Biochemist: What catches my eye on this target, a YcaO domain-containing protein from Nitrobacteraceae, is a glutamate on a helix, next to a strand rich in leucine and threonine. The binder is a nanobody, numbered sequentially along the chain shown.
Target sequence: MHRAKKNVEELEAIGLQRLRMRPGCRGVSCLTLTLDDDGEWSLVPYGLGSSDGDLIRRAALAVSHQMHDEFDLIADT
Starting nanobody: QVQLVETGGGLVQPGGSLRLSCTASGFIFLLNLMTWYRQAPGKQRELVAVIVVRAGYINYTDSVRGRFTISRDNTKNMVYLQMNSLKPEDTAVYYCNVYDSNSWGQGTQVTVSS
How does the starting design meet that glutamate?

Structural biologist: The glutamate is the target's Glu12, and the binder's Arg54, in CDR2, forms a salt bridge with it. CDR1 lies along the target strand from Leu31 to Leu35, while Tyr99 in CDR3 reaches Thr34 and Val44. Nobody has measured binding here: the structures and the effects of every edit are a prediction model's output.

Biochemist: Start with F29W + R54Y. Phe29, in CDR1, has no steady target contact. Arg54 also lies against the target's Val8 and hydrogen-bonds to its Thr32. What does the pair do to predicted affinity for the target?

Structural biologist: Lowers it. The model gives no pose reliable enough to show new contacts. Tyr54 has no positive charge to offer Glu12, which may be the cost, but F29W came along and could share the blame. The starting design stays the working design.

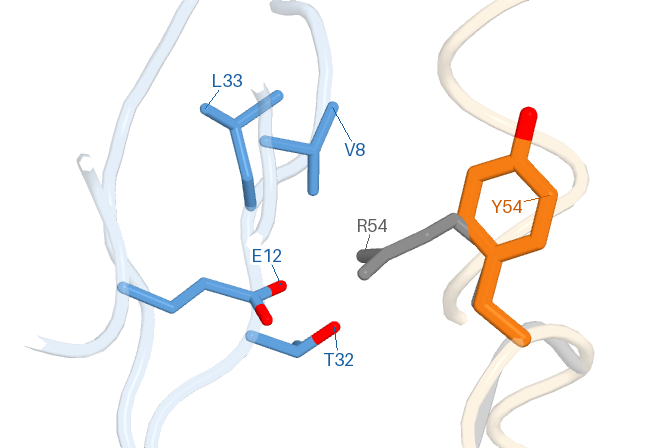
Close-up of R54Y laid onto the earlier design's pose, with the old side chain in gray, the new one in orange and the target's Val8, Glu12, Thr32 and Leu33 in blue. Only one of the repeated predictions is pictured each time, with dashes for its possible hydrogen bonds; a bond that most other predictions lack is treated as absent in the text.

Biochemist: Take R54F alone, then, replacing the same salt bridge, hydrogen bond and contact with Val8. Is predicted binding to the target tightened or loosened?

Structural biologist: Loosened, by the look of it. Again the pose is too uncertain to read. Here the position is isolated, and the likely reason is that phenylalanine can be hydrophobic near Val8 but cannot pair with an acid. Arg54 stays.

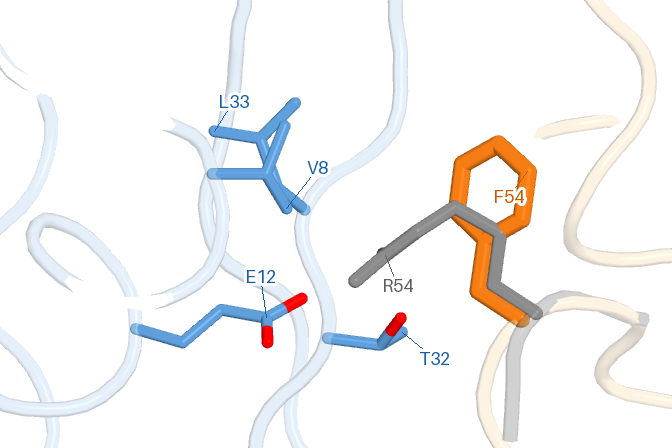
Close-up of R54F laid onto the earlier design's pose, with the target's Val8, Glu12, Thr32 and Leu33.

Biochemist: Next is N32L + Y99P. Asn32, in CDR1, hydrogen-bonds to the target's Thr32 and to the backbone of its Leu33. Tyr99 rests against Thr34, Asp36 and Val44 and hydrogen-bonds to Ser42. What would you expect if this mutant were tested against the target?

Structural biologist: Expect weaker binding, likely, on the model's prediction. No trustworthy contacts emerge for either new residue. Leucine's side chain cannot hydrogen-bond and proline has no aromatic ring, so either edit could hurt; the pair doesn't say which does. Neither is kept.

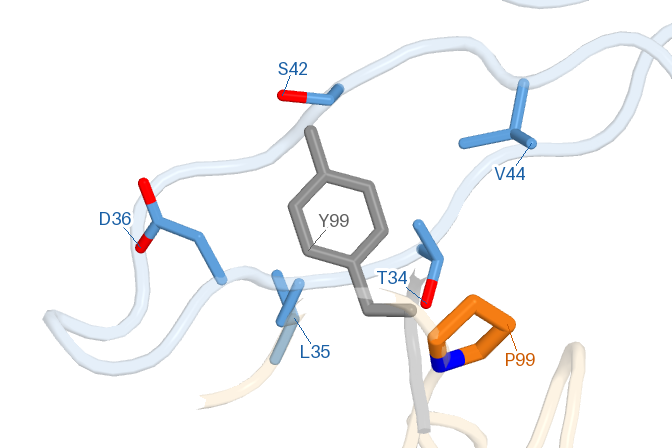
Close-up of Y99P, with the target's Thr34, Leu35, Asp36, Ser42 and Val44.

Biochemist: Y99D tests that CDR3 position by itself, giving up the same tyrosine contacts. What happens to predicted affinity for the target?

Structural biologist: Affinity falls in the prediction, and the modelled interface is not dependable. A small, negatively charged side chain is probably a poor substitute for an aromatic ring beside Val44, with the target's own Asp36 close by. The working design keeps Tyr99.

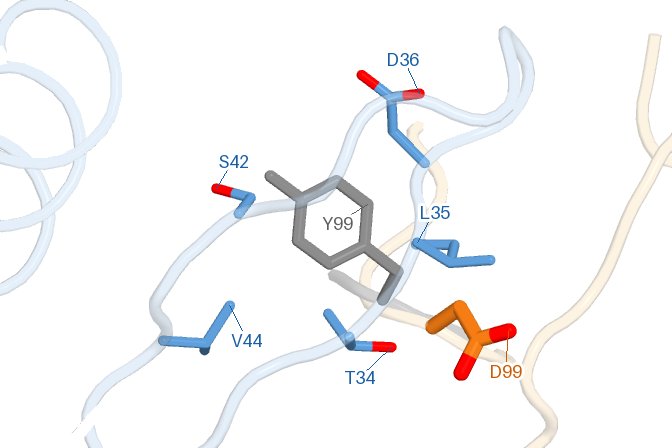
Close-up of Y99D laid onto the earlier design's pose, with the target's Thr34, Leu35, Asp36, Ser42 and Val44.

Biochemist: Now Y57Q, at the far end of CDR2, where Tyr57 lies against the target's Tyr46. Is predicted binding preserved in this mutant?

Structural biologist: No, it's reduced. Where Gln57 would settle can't be said with confidence. The plausible loss is the aromatic ring, since glutamine is polar and offers Tyr46 less hydrophobic surface. Tyr57 remains.

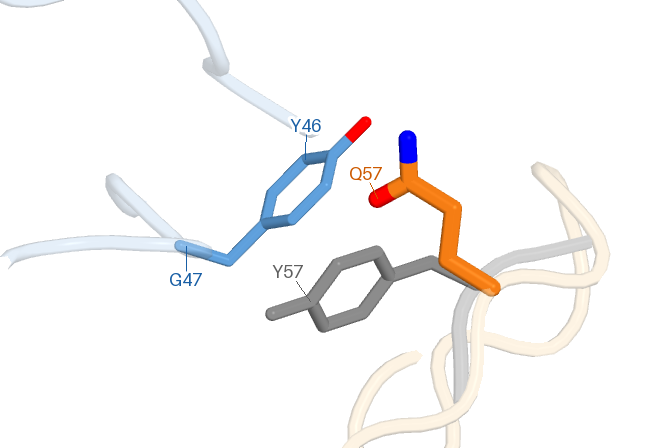
Close-up of Y57Q laid onto the earlier design's pose, with the target's Tyr46 and Gly47.

Biochemist: R54E + Y99F reverses the charge facing Glu12 and removes only the hydroxyl from Tyr99, which hydrogen-bonds to the target's Ser42. What does it do to predicted affinity?

Structural biologist: Lowers it, with no firm pose to inspect. Glutamate facing glutamate should repel, so R54E is an obvious suspect, but the mutant can't clear or convict Y99F. The working design is still the starting one.

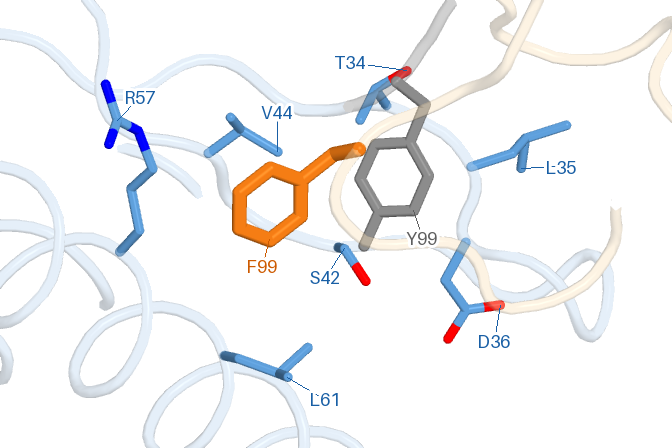
Close-up of Y99F, with the target's Thr34, Leu35, Asp36, Ser42, Val44, Arg57 and Leu61.

Biochemist: L33I + A55Y works on two loops. Leu33, in CDR1, only grazes the target's Thr34 and Val44; Ala55, in CDR2, makes a small contact with Tyr46. Is predicted binding tightened or loosened?

Structural biologist: Tightened, by the look of it, and by a large margin. Tyr55 now hydrogen-bonds to Glu12 and lies against Glu12, Thr32 and Tyr46, while Ile33 settles on Thr32, Thr34 and Val44. The whole pose shifts: the binder's Leu31 gains Val8 and a backbone hydrogen bond with Leu35, and Ile28 gains Leu35, while Asn32 loses its hydrogen bonds and Leu30 its contact. Tyrosine's larger, partly polar surface probably helps, but the two edits can't be given separate credit. Both are carried forward.

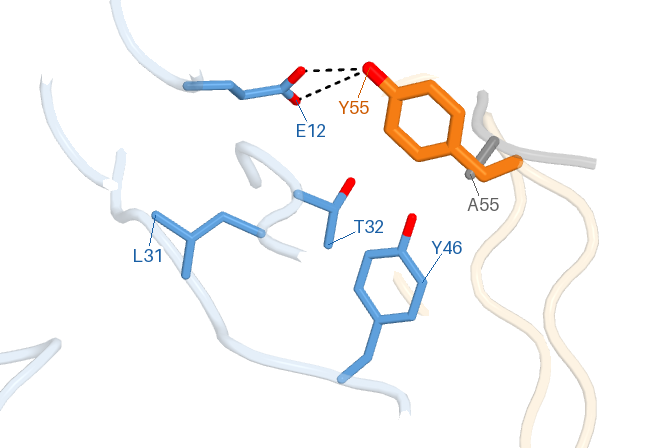
Close-up of A55Y, with the target's Glu12, Leu31, Thr32 and Tyr46.

Biochemist: On that new working design, consider Y55K + Y99E. Tyr55 has the contacts you just listed, and Tyr99 now rests on Val44 alone. What would you expect against the target?

Structural biologist: Expect much weaker binding, probably; the predicted drop is large. Yet Lys55 forms a salt bridge with Glu12, still touches Thr32 and Tyr46, and Arg54 gains a salt bridge with Glu12 as well. Glu99, however, leaves Val44 and only skims Leu35. A charged group suits that hydrophobic spot poorly, which may outweigh the added charge pairing, though the edits aren't separated. Both tyrosines stay.

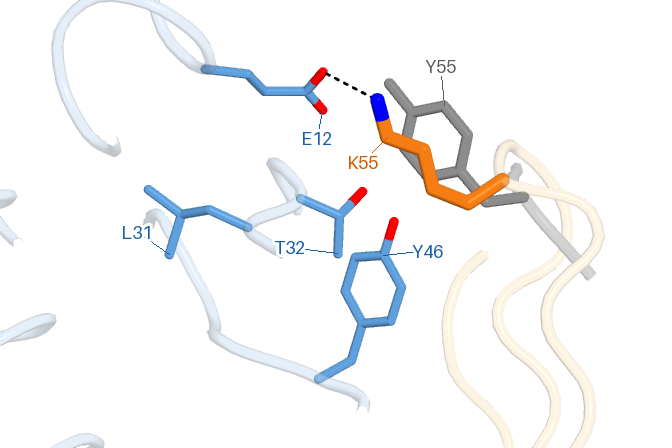
Close-up of Y55K, with the target's Glu12, Leu31, Thr32 and Tyr46.

Biochemist: L31Q is a single edit in CDR1. Leu31 sits against the target's Val8 and Leu35, and its backbone hydrogen-bonds with the backbone of Leu35. What happens to predicted affinity?

Structural biologist: Affinity falls sharply in the model, and the pose loses its reliability. A polar amide is likely a bad match for a valine and a leucine, which leucine covers well. Leu31 is retained.

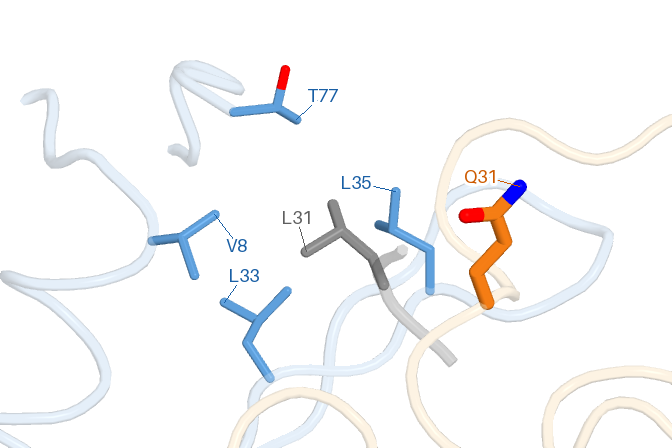
Close-up of L31Q laid onto the earlier design's pose, with the target's Val8, Leu33, Leu35 and Thr77.

Biochemist: Y57K + Y99F comes next. Tyr57 now touches the target's Tyr46 and Gly47, and Tyr99 still lies on Val44. Is predicted binding preserved?

Structural biologist: No, it's strongly reduced, and neither new side chain can be placed with confidence. Lysine lacks the ring that faces Tyr46, a reasonable explanation, but Y99F is present too and its share is unknown. The working design is unchanged.

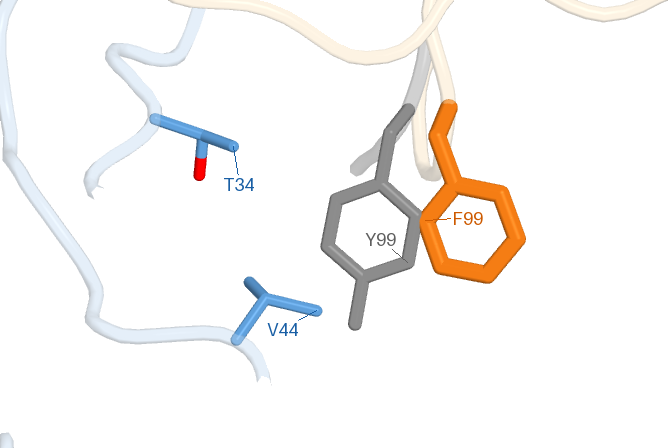
Close-up of Y99F laid onto the earlier design's pose, with the target's Thr34 and Val44.

Biochemist: I28N puts a polar residue at the start of CDR1, where Ile28 rests on the target's Leu35. What does this edit do to predicted affinity?

Structural biologist: Raises it, clearly though not enormously. Asn28 still touches Leu35, and nearby Asn32 gains a side-chain hydrogen bond to the backbone of Leu35. That extra bond may be the benefit; the contacts don't show how position 28 brings it about. I28N joins the working design.

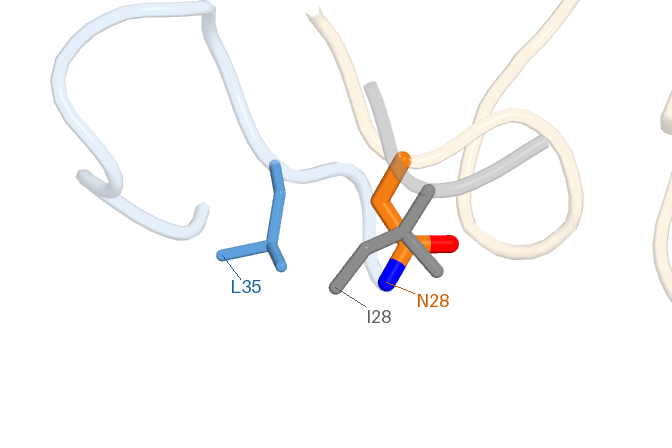
Close-up of I28N, with the target's Leu35.

Biochemist: I33W enlarges a side chain that already lies against the target's Thr32, Thr34 and Val44. Is predicted binding tightened or loosened?

Structural biologist: Loosened, by the look of it, and badly. No dependable arrangement is found for Trp33. Its bulk is the simplest explanation: a space that takes isoleucine may not take a much larger ring system. Ile33 stays.

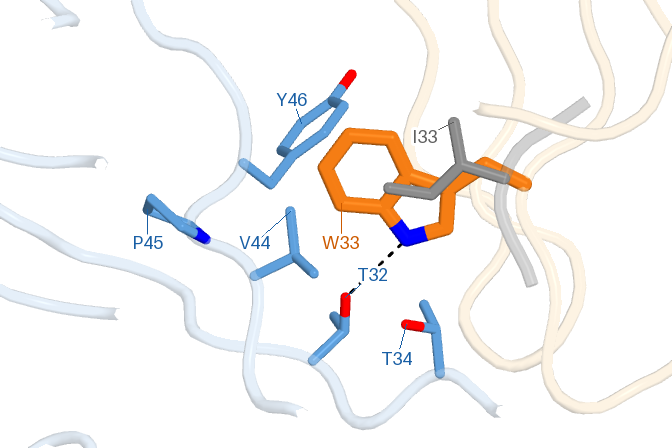
Close-up of I33W, with the target's Thr32, Thr34, Val44, Pro45 and Tyr46.

Biochemist: What about L31M + Y57W, two hydrophobic replacements? Leu31 covers Val8 and Leu35, and Tyr57 covers Tyr46 and Gly47. What would you expect against the target?

Structural biologist: Expect far weaker binding, likely, according to the model. Met31 keeps all of leucine's contacts, including the backbone hydrogen bond. Trp57 keeps Tyr46 but loses Gly47, the pose shifts, the binder's Val2 leaves Asp37, and Tyr55 drops its contacts with Thr32 and Tyr46. The losses lie away from position 31, which hints at Y57W without proving it. Neither edit is adopted.

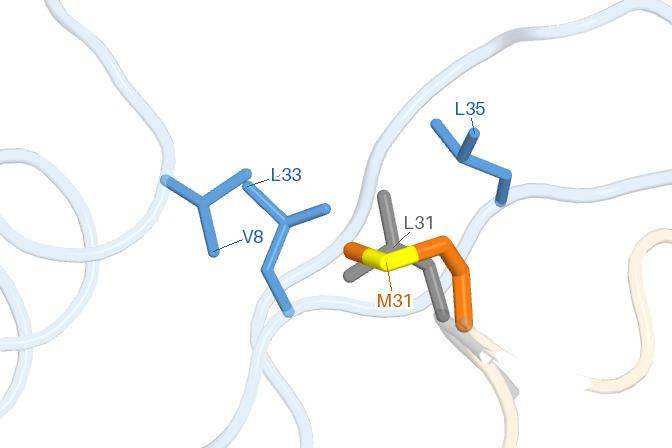
Close-up of L31M, with the target's Val8, Leu33 and Leu35.

Biochemist: G26K + Y57I pairs a new charge in CDR1 with another replacement for Tyr57. Gly26 merely brushes the target's Asp37; Tyr57 is as before. What happens to predicted affinity?

Structural biologist: Affinity falls a long way in the prediction. Lys26 finds no steady partner, not even Asp37. Ile57 holds Tyr46 but not Gly47, and contacts from Val2 to Asp37 and from Tyr55 to Tyr46 disappear. Isoleucine is hydrophobic but not aromatic, which may matter here, though G26K could contribute. The working design stands.

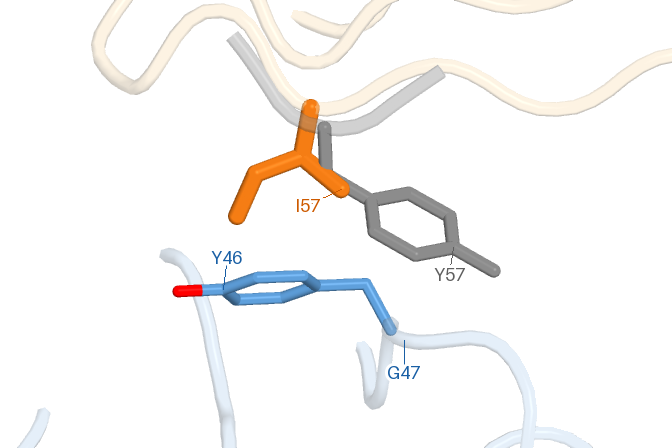
Close-up of Y57I, with the target's Tyr46 and Gly47.

Biochemist: L30K + Y99H changes CDR1 and CDR3 together. Leu30 has no steady target contact in the current pose, and Tyr99 lies against Val44. Is predicted binding preserved?

Structural biologist: Preserved and improved, by a clear step. Lys30 still touches nothing steadily, and His99 keeps the contact with Val44. The contacts therefore don't explain the gain, and it can't be assigned to either edit. Both enter the working design.

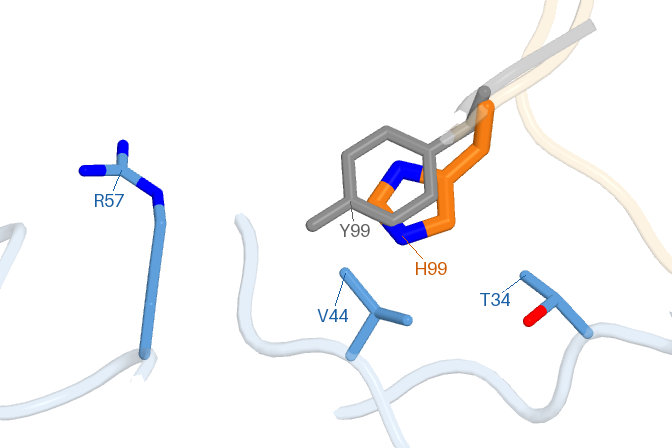
Close-up of Y99H, with the target's Thr34, Val44 and Arg57.

Biochemist: Then I33L + R54T. Ile33 touches the target's Thr32, Thr34 and Val44. Arg54 now lies on Val8 and forms salt bridges with Glu9 and Asp76. What does this mutant do to predicted affinity?

Structural biologist: Lowers it, by a large amount, with no reliable pose. Threonine is short and uncharged, so losing the pairing with those acids is a likely cause; I33L may add to it. Neither edit is taken up.

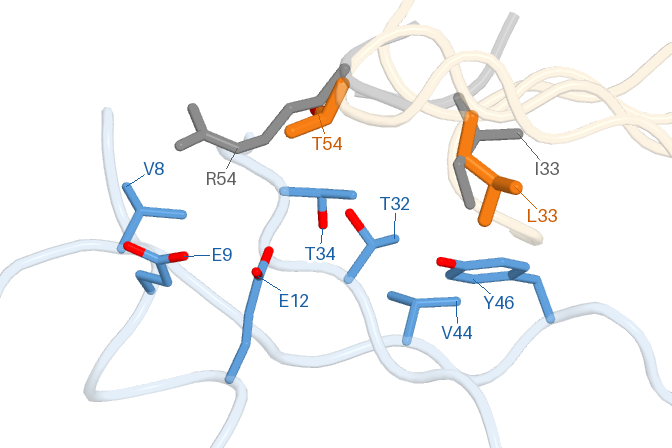
Close-up of I33L and R54T, with the target's Val8, Glu9, Glu12, Thr32, Thr34, Val44 and Tyr46.

Biochemist: So which design comes out best overall?

Structural biologist: The one carrying I28N, L30K, L33I, A55Y and Y99H, predicted to bind far better than the start.
Best design: QVQLVETGGGLVQPGGSLRLSCTASGFNFKLNIMTWYRQAPGKQRELVAVIVVRYGYINYTDSVRGRFTISRDNTKNMVYLQMNSLKPEDTAVYYCNVHDSNSWGQGTQVTVSS

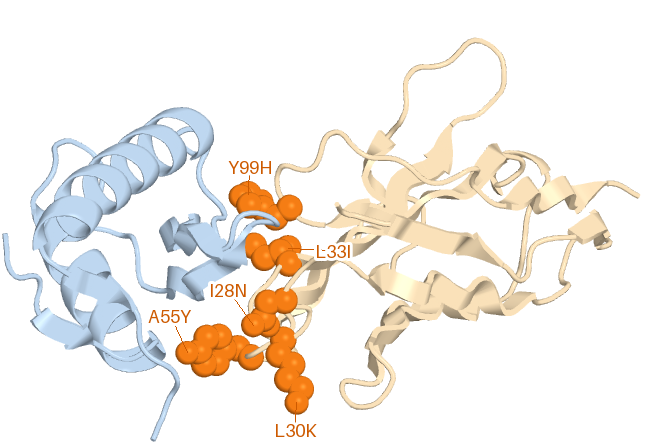
The whole final complex, with the target in pale blue, the binder in pale orange and the side chains that differ from the start as orange spheres.

Biochemist: What does this target want from a binder?

Structural biologist: The predictions favor a positive charge at position 54, near the target's Glu9, Glu12 and Asp76. Tyrosine, phenylalanine, glutamate and threonine all do worse there, and phenylalanine does so alone.

Along the target strand, they favor a hydrophobic side chain at 31, against Val8 and Leu35; glutamine alone is costly, while methionine keeps the contacts but is never tested alone. Asn32 supplies a hydrogen bond to the strand's backbone, and its replacement by leucine fails only in company. Isoleucine suits 33, where tryptophan is too much. Asparagine is welcome at 28.

Biochemist: And around Tyr46 and Val44?

Structural biologist: Keep tyrosine at 57, facing Tyr46 and Gly47: glutamine fails alone, and lysine, tryptophan and isoleucine fail in pairs. Tyrosine at 55 looks valuable for reaching Glu12 and Thr32, although it arrived with L33I. At 99, a ring that rests on Val44 seems to fit, as tyrosine or histidine; phenylalanine's record is clouded by its partners. Avoid an acid there, since aspartate alone is predicted to weaken binding. Lys30 remains an open question, because its only appearance is alongside Y99H.